Biochemist: Which surface of the target, a MarR-family DNA-binding transcriptional regulator from Actinomycetes, does this 90-residue minibinder cover?

Target: MAEEPTGELGDLLMRVARTQRRRWRESLAPWDLSPHQARALRVVSEHDGVRLSDLAEALHIAPRSATEVADGLQERGLVERTPDPGDRRAVLLRPTDEGRRVRAEVGRARAADNEALLARLSADDRATLTRLLTALLD

Starting binder: PEPFSEDMVLDFIDDLIEELGVEDEEIESAMYDEMMAFFYEKYAELDELREEYPDEDDFLDALSDREKELRAAAKEYFSERFARALEERR

A model of the two together, with the target as the first chain:
Amino acid sequence: MAEEPTGELGDLLMRVARTQRRRWRESLAPWDLSPHQARALRVVSEHDGVRLSDLAEALHIAPRSATEVADGLQERGLVERTPDPGDRRAVLLRPTDEGRRVRAEVGRARAADNEALLARLSADDRATLTRLLTALLD
Amino acid sequence: PEPFSEDMVLDFIDDLIEELGVEDEEIESAMYDEMMAFFYEKYAELDELREEYPDEDDFLDALSDREKELRAAAKEYFSERFARALEERR
């Protein structure tokens, strides 16, 4: 019956990853944010001014895609464009006060979702799982 | 820069799963398998654009255009493919 432990483990890893993505996506509903938008807001918030090219690089996406994400966040009032003091033809993305607040709330929601996902595992099992997954990523 | 963002592809798949109302685990798994394979194949072909567009800015513009076309085609095809699969499951 249990014939392929390696294949079964691979399937389980994929199912857990999909479960995590679905839970994370659902947890963003109060802010009407997609996971991609949340990642972009985090990147903009972690720097004191970021150029669109820096955002594109951080997200591993094409420059026009980064422009579209930034536009969406700006329309939501979460980021703003400001002139680059070192190059007046360039603009920097910065979080607004609302953007900073939302980013902090989203961060807490992510932490709570991760805890809920892992709730059935003991601290020792979580530590072991972390070590094993890290070894696979090396 | 890389030819594609795996996170953006996964977000695209998740968007389609939600749009179609997919709750069947077998169909969900098939969506990930088939759509990821499709995008990996197509993005590997897009690396060849670098040979046609040696200038980095020209290449990035061409890549952006092809990515948009690819996503539009994928959305049309996979929406029909998996909406049919859902109907057959009842």

Structural biologist: It covers an arginine-rich helical face, including Arg18, Arg21, Arg25 and Arg39, and the stretch from Leu59 to Arg64. All structures and binding outcomes here are computed, and none is measured.

Biochemist: Would Pro3→Phe bind less well than the start?

Structural biologist: No, it is predicted to bind far better and becomes the running best. In the binder's opening loop, proline has no stable contact, whereas phenylalanine lies against target Ile61, Ala62 and Pro63. Covering that nonpolar patch probably outweighs losing binder Asp65's salt bridge to target Arg64.

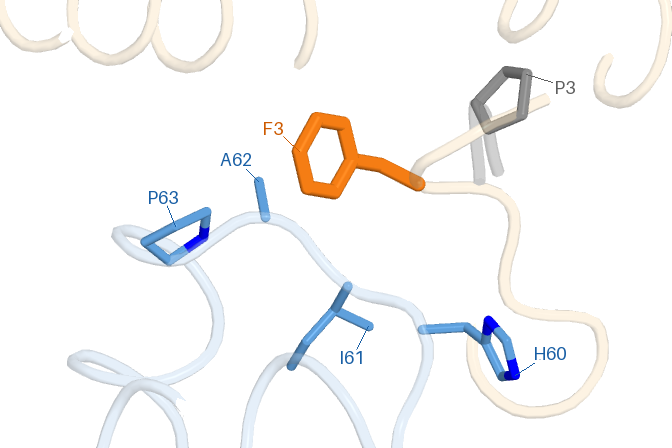
Pro3→Phe by target residues His60 to Pro63, with the old side chain gray, the new one orange and the target's residues blue. In every panel, a dashed line is a polar contact in that particular model; the text goes by what most predictions agree on, which may be fewer bonds.

Biochemist: Does Glu2→Tyr + Glu67→Ala do anything to binding at all?

Structural biologist: Yes, it greatly weakens predicted binding. Loop residue Glu2 only grazes target His60, and tyrosine finds no partner. In helix 3, alanine removes Glu67's hydrogen bond to target Ser65, and binder Phe3 also slips off target Pro63. Either mutation could be responsible.

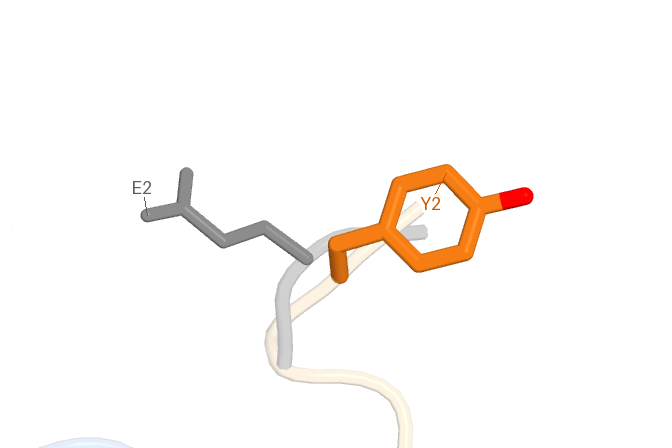
Glu2→Tyr, with no target residue near enough to draw.

Biochemist: What does Glu25→Trp + Asp33→Arg do to affinity?

Structural biologist: It raises predicted affinity, and both helix 2 mutations carry forward. Position 25 trades a salt bridge with target Arg15 for packing against the target's Asp11, Met14, Arg15 and Arg18, while Arg33 has no lasting contact. Binder Ile17, Glu28 and Tyr32 gain interactions with target Arg18. Neither mutation can take the credit alone.

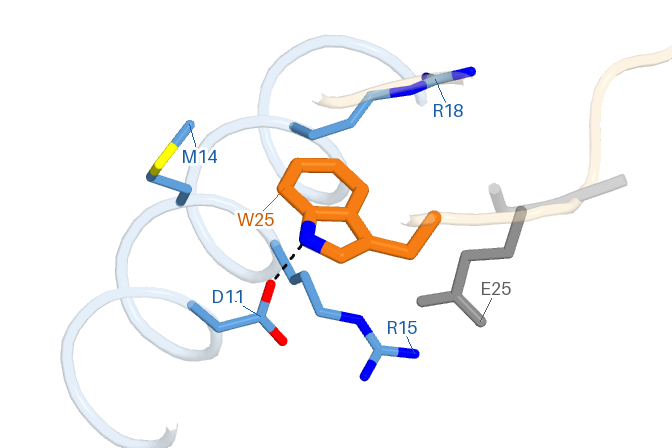
Glu25→Trp with target Asp11, Met14, Arg15 and Arg18.

Biochemist: True or false: Phe4→Tyr and the running best bind about equally?

Structural biologist: False; the variant is predicted to bind far worse. Either ring at this loop position merely brushes target His60, so the contacts don't explain the drop.

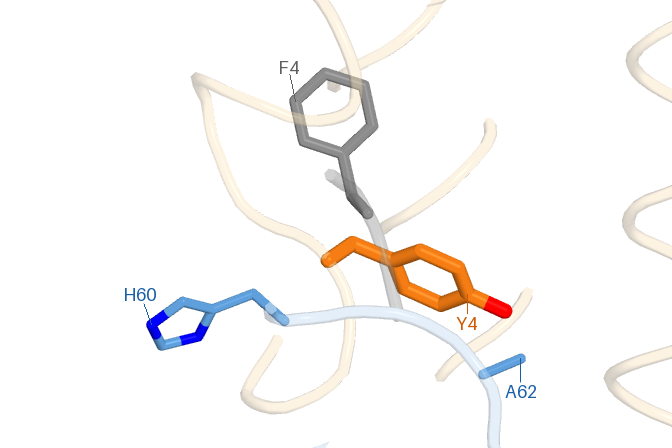
Phe4→Tyr with target His60 and Ala62.

Biochemist: Would Phe3→Trp bind less well than the running best?

Structural biologist: Yes, far less well in the prediction. Tryptophan only skims target His60, Ile61 and Ala62, giving up phenylalanine's close packing. The double ring may be too bulky to settle there.

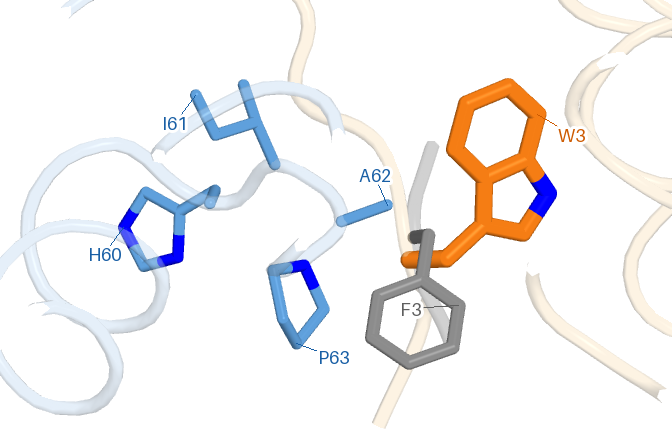
Phe3→Trp with target His60, Ile61, Ala62 and Pro63.

Biochemist: Does Asp14→Thr + Glu26→Asp affect binding?

Structural biologist: Yes, it weakens modelled binding. In helix 1, Asp14 pairs with target Arg21 and rests against Arg25; uncharged threonine hardly reaches either. Position 26, in helix 2, has no stable contact either way. The lost charge is a plausible cause, though the mutations aren't separated.

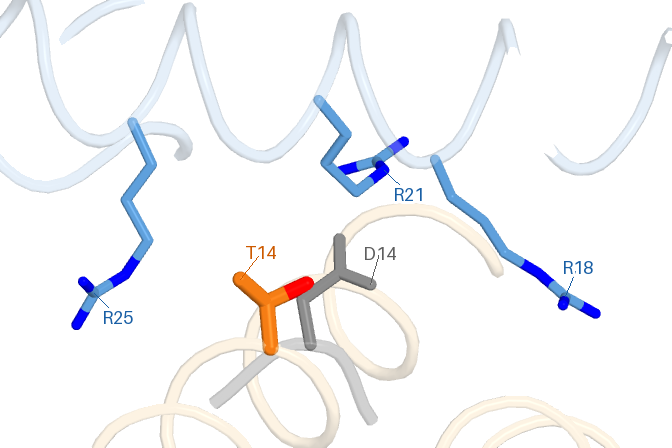
Asp14→Thr with target Arg18, Arg21 and Arg25.

Biochemist: What does Leu60→Ala do to affinity?

Structural biologist: Nothing meaningful; predicted affinity holds steady, and leucine stays. This helix 3 residue touches target Pro63 as leucine and Arg64 as alanine, so the larger side chain seems dispensable.

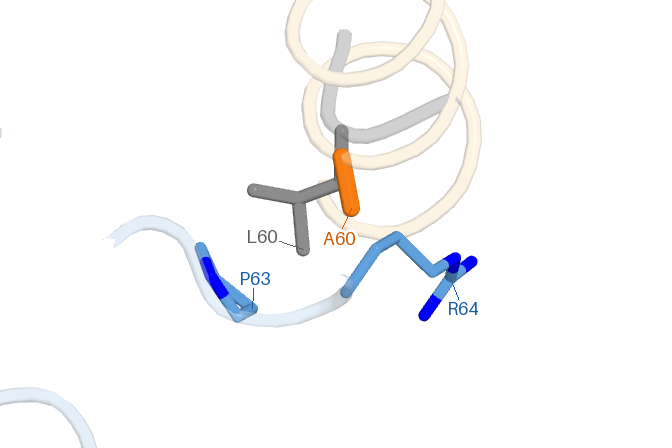
Leu60→Ala with target Pro63 and Arg64.

Biochemist: Glu67→Leu binds about as well as the running best. True or false?

Structural biologist: False; its computed binding is far worse. Glu67 lightly touches target Ala62 and Ser65, and leucine only Ala62. Elsewhere, target Arg18 loses its packing with binder Ile17 and its hydrogen bond with binder Tyr32. Glutamate may suit this partly polar edge, but such faint local contacts hardly explain so large a loss.

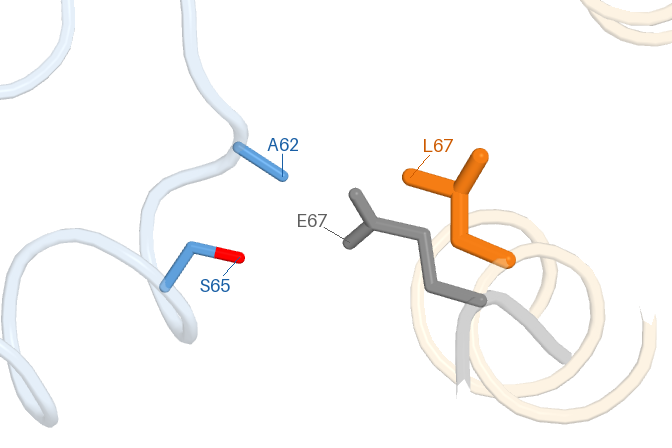
Glu67→Leu with target Ala62 and Ser65.

Biochemist: Would Glu28→Gln + Asp61→Leu bind less well?

Structural biologist: Yes, it is expected to bind less well. Two salt bridges disappear, from Glu28 in helix 2 to target Arg18 and from Asp61 in helix 3 to target Arg64. Neutral replacements cannot offset the arginines' charge, which probably matters, though each mutation's share is unknown.

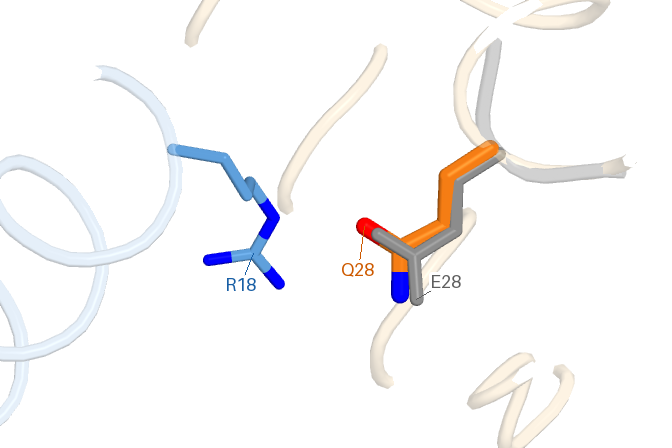
Glu28→Gln with target Arg18.

Biochemist: Does Leu63→Tyr change binding at all?

Structural biologist: Yes, it strengthens predicted binding and joins the running best. From helix 3, leucine scarcely reaches target Ala62, while the longer tyrosine rests on it. Binder Phe4 gains a backbone hydrogen bond with target His60, and binder Met8 packs against target Ile61, suggesting a snugger fit around the target's loop.

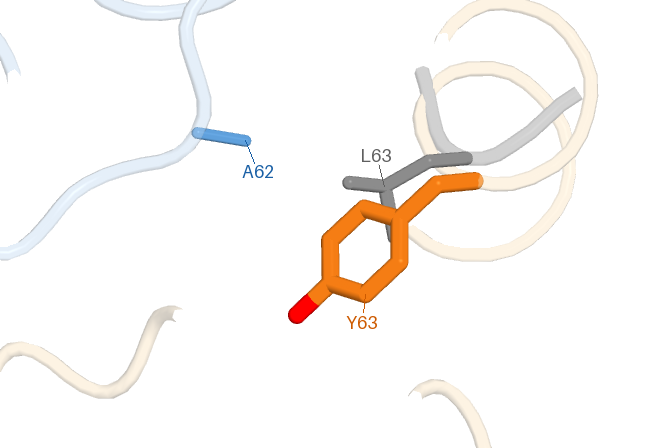
Leu63→Tyr with target Ala62.

Biochemist: What does Phe3→Gln do to affinity?

Structural biologist: It lowers computed affinity. Glutamine still meets target Ile61 and Ala62 but misses Pro63, and binder Phe4 loses its backbone hydrogen bond. A flexible polar chain seems a poor substitute for a ring on this patch.

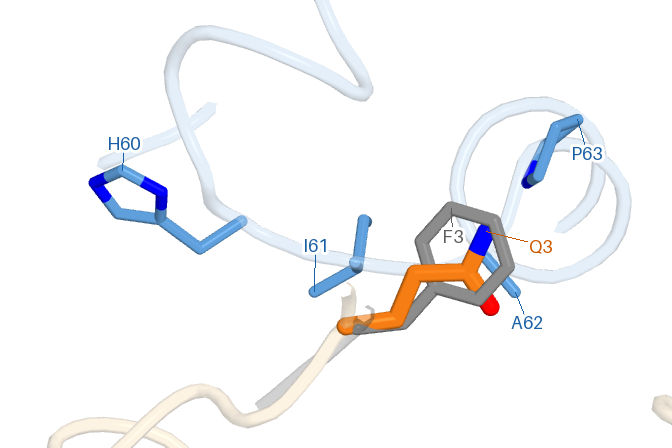
Phe3→Gln with target His60, Ile61, Ala62 and Pro63.

Biochemist: True or false: Asp11→Leu leaves binding about the same?

Structural biologist: False; it is modelled to bind worse. This helix 1 position exchanges a salt bridge with target Arg39 for packing against Pro35 and His36, and binder Phe4 and Met8 lose contacts with the target's loop. The new nonpolar contact apparently doesn't compensate.

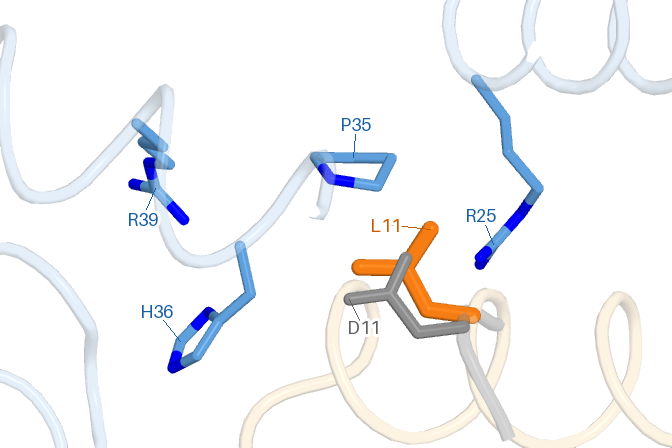
Asp11→Leu with target residues including Pro35, His36 and Arg39.

Biochemist: Would Met8→Tyr bind less well than the running best?

Structural biologist: No, about as well by prediction, so methionine stays. In helix 1, tyrosine keeps the contact with target His36 but not Ile61, and binder Asp7 loses its salt bridge to target Arg39. Both losses seem tolerable here.

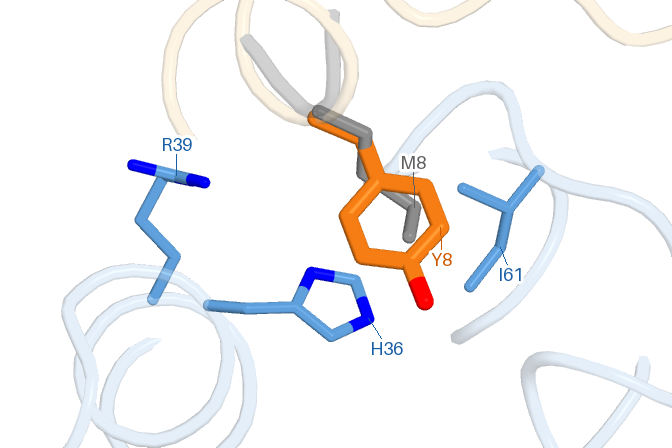
Met8→Tyr with target His36, Arg39 and Ile61.

Biochemist: Does Ser5→Asn + Asp14→Trp do anything to binding?

Structural biologist: Yes, it sharply weakens predicted binding. In the opening loop, asparagine keeps serine's hydrogen bond to target Leu59, but binder positions 4 and 5 lose their backbone bonds to target His60. Tryptophan spreads over target Met14, Ala17, Arg18 and Arg21, sacrificing aspartate's salt bridges to both arginines. Either mutation may do the damage.

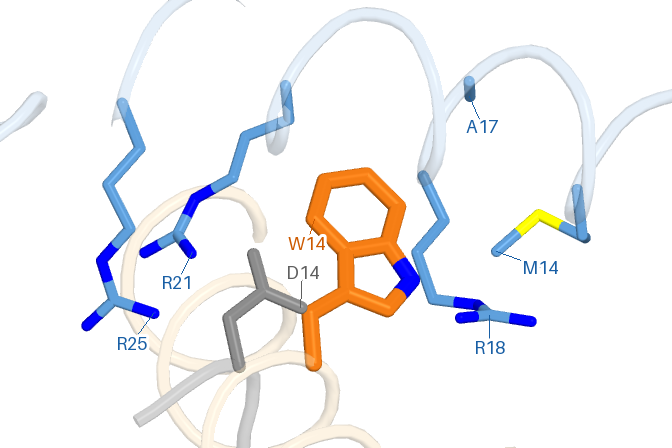
Asp14→Trp with target Met14, Ala17, Arg18, Arg21 and Arg25.

Biochemist: What does Asp15→Glu + Trp25→Pro do to affinity?

Structural biologist: Modelled affinity holds steady, and the pair isn't kept. Position 15, in helix 1, loses its salt bridge to target Arg25, and proline gives up tryptophan's packing against target Met14, Arg15 and Arg18. The contacts don't explain why this costs so little, but Trp25 appears not to be essential.

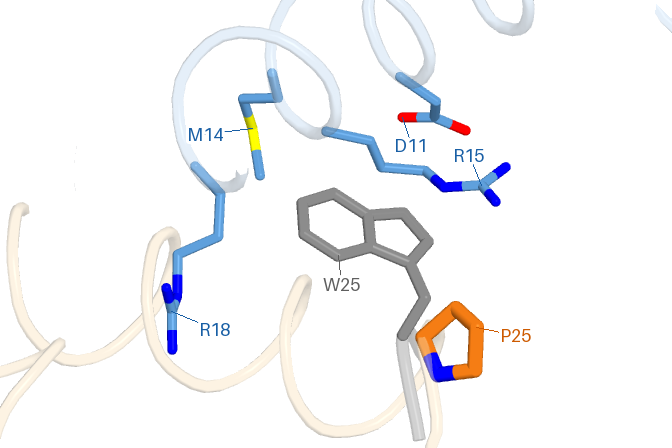
Trp25→Pro with target Asp11, Met14, Arg15 and Arg18.

Biochemist: Phe3→Tyr and the running best bind about equally. True or false?

Structural biologist: True, as predicted binding goes, and phenylalanine stays. Tyrosine covers the same target residues, Ile61, Ala62 and Pro63, consistent with a single six-membered ring fitting this patch.

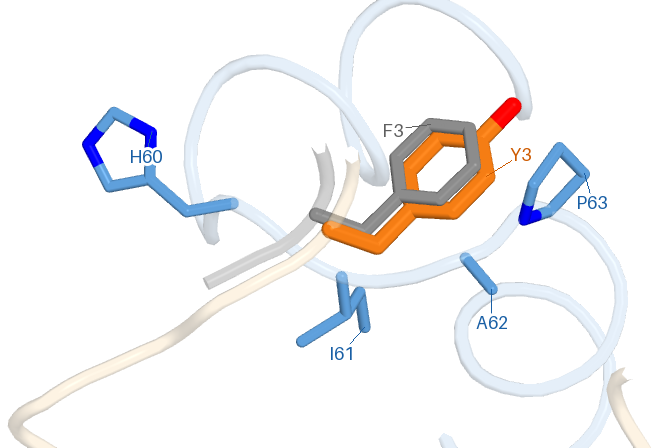
Phe3→Tyr with target His60, Ile61, Ala62 and Pro63.

Biochemist: Would Asp15→Glu alone bind less well?

Structural biologist: No, it is expected to bind about as well, and aspartate stays. The longer acid loses the salt bridge to target Arg25, and binder Asp14 stops packing there too, so that arginine probably contributes little.

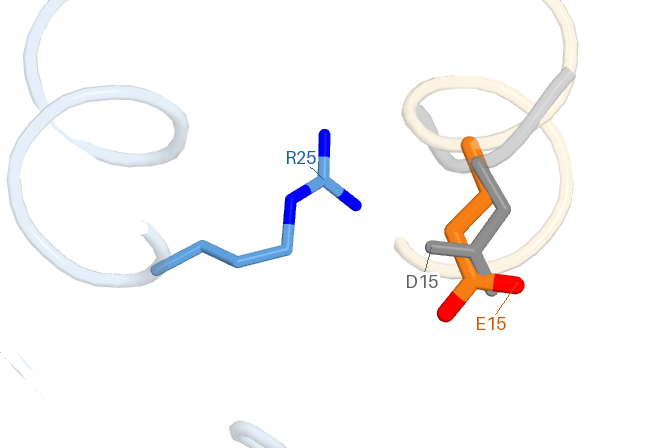
Asp15→Glu with target Arg25.

Biochemist: Does Asp11→His affect binding?

Structural biologist: Yes, it weakens computed binding. Histidine leans on target Pro35 in place of the salt bridge to Arg39, and binder Asp14 loses its pairing with target Arg18. As with leucine, packing seems not to replace the negative charge.

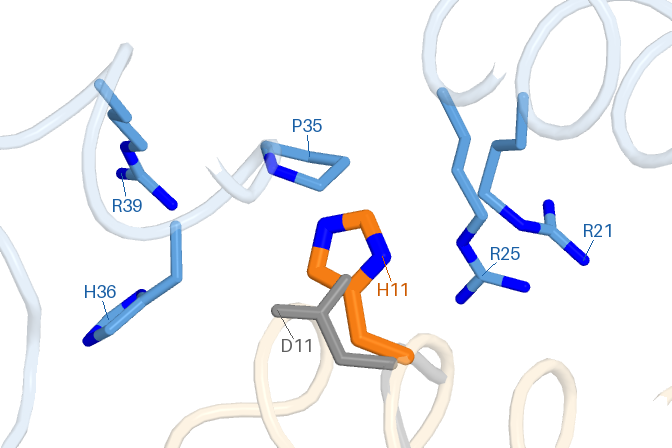
Asp11→His with target residues including Pro35, His36 and Arg39.

Biochemist: Which design comes out best overall?

Structural biologist: The one carrying Pro3→Phe + Glu25→Trp + Asp33→Arg + Leu63→Tyr. It is predicted to bind far better than the start, with a confidently modelled interface.

Its sequence: PEFFSEDMVLDFIDDLIEELGVEDWEIESAMYREMMAFFYEKYAELDELREEYPDEDDFLDAYSDREKELRAAAKEYFSERFARALEERR

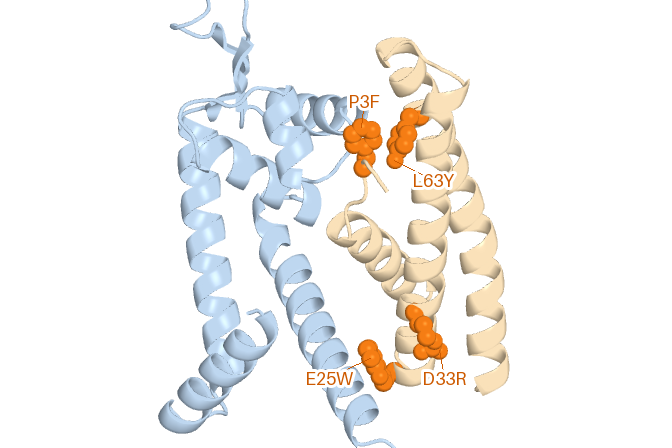
The final complex, with the target pale blue, the binder pale orange and side chains that differ from the start as orange spheres.

Biochemist: So what does this target want from a binder?

Structural biologist: Around the target's Ile61, Ala62 and Pro63, the predictions favor aromatic rings: phenylalanine or tyrosine at binder position 3, and tyrosine at 63. Beside them, the best design bonds the backbone of its residues 4 and 5 to target His60.

Facing the arginines, they favor acids, most clearly binder Asp11 opposite target Arg39. Binder Asp14, Glu28 and Asp61 also look worth keeping, though that evidence comes from paired mutations. Binder positions 8, 15, 25 and 60 tolerate the replacements seen here.

They disfavor proline, glutamine or tryptophan at binder position 3, and trading the acid at 11 for extra packing. They also warn against tyrosine at 4 and leucine at 67, where the original side chains hardly touch the target and yet changing them is costly.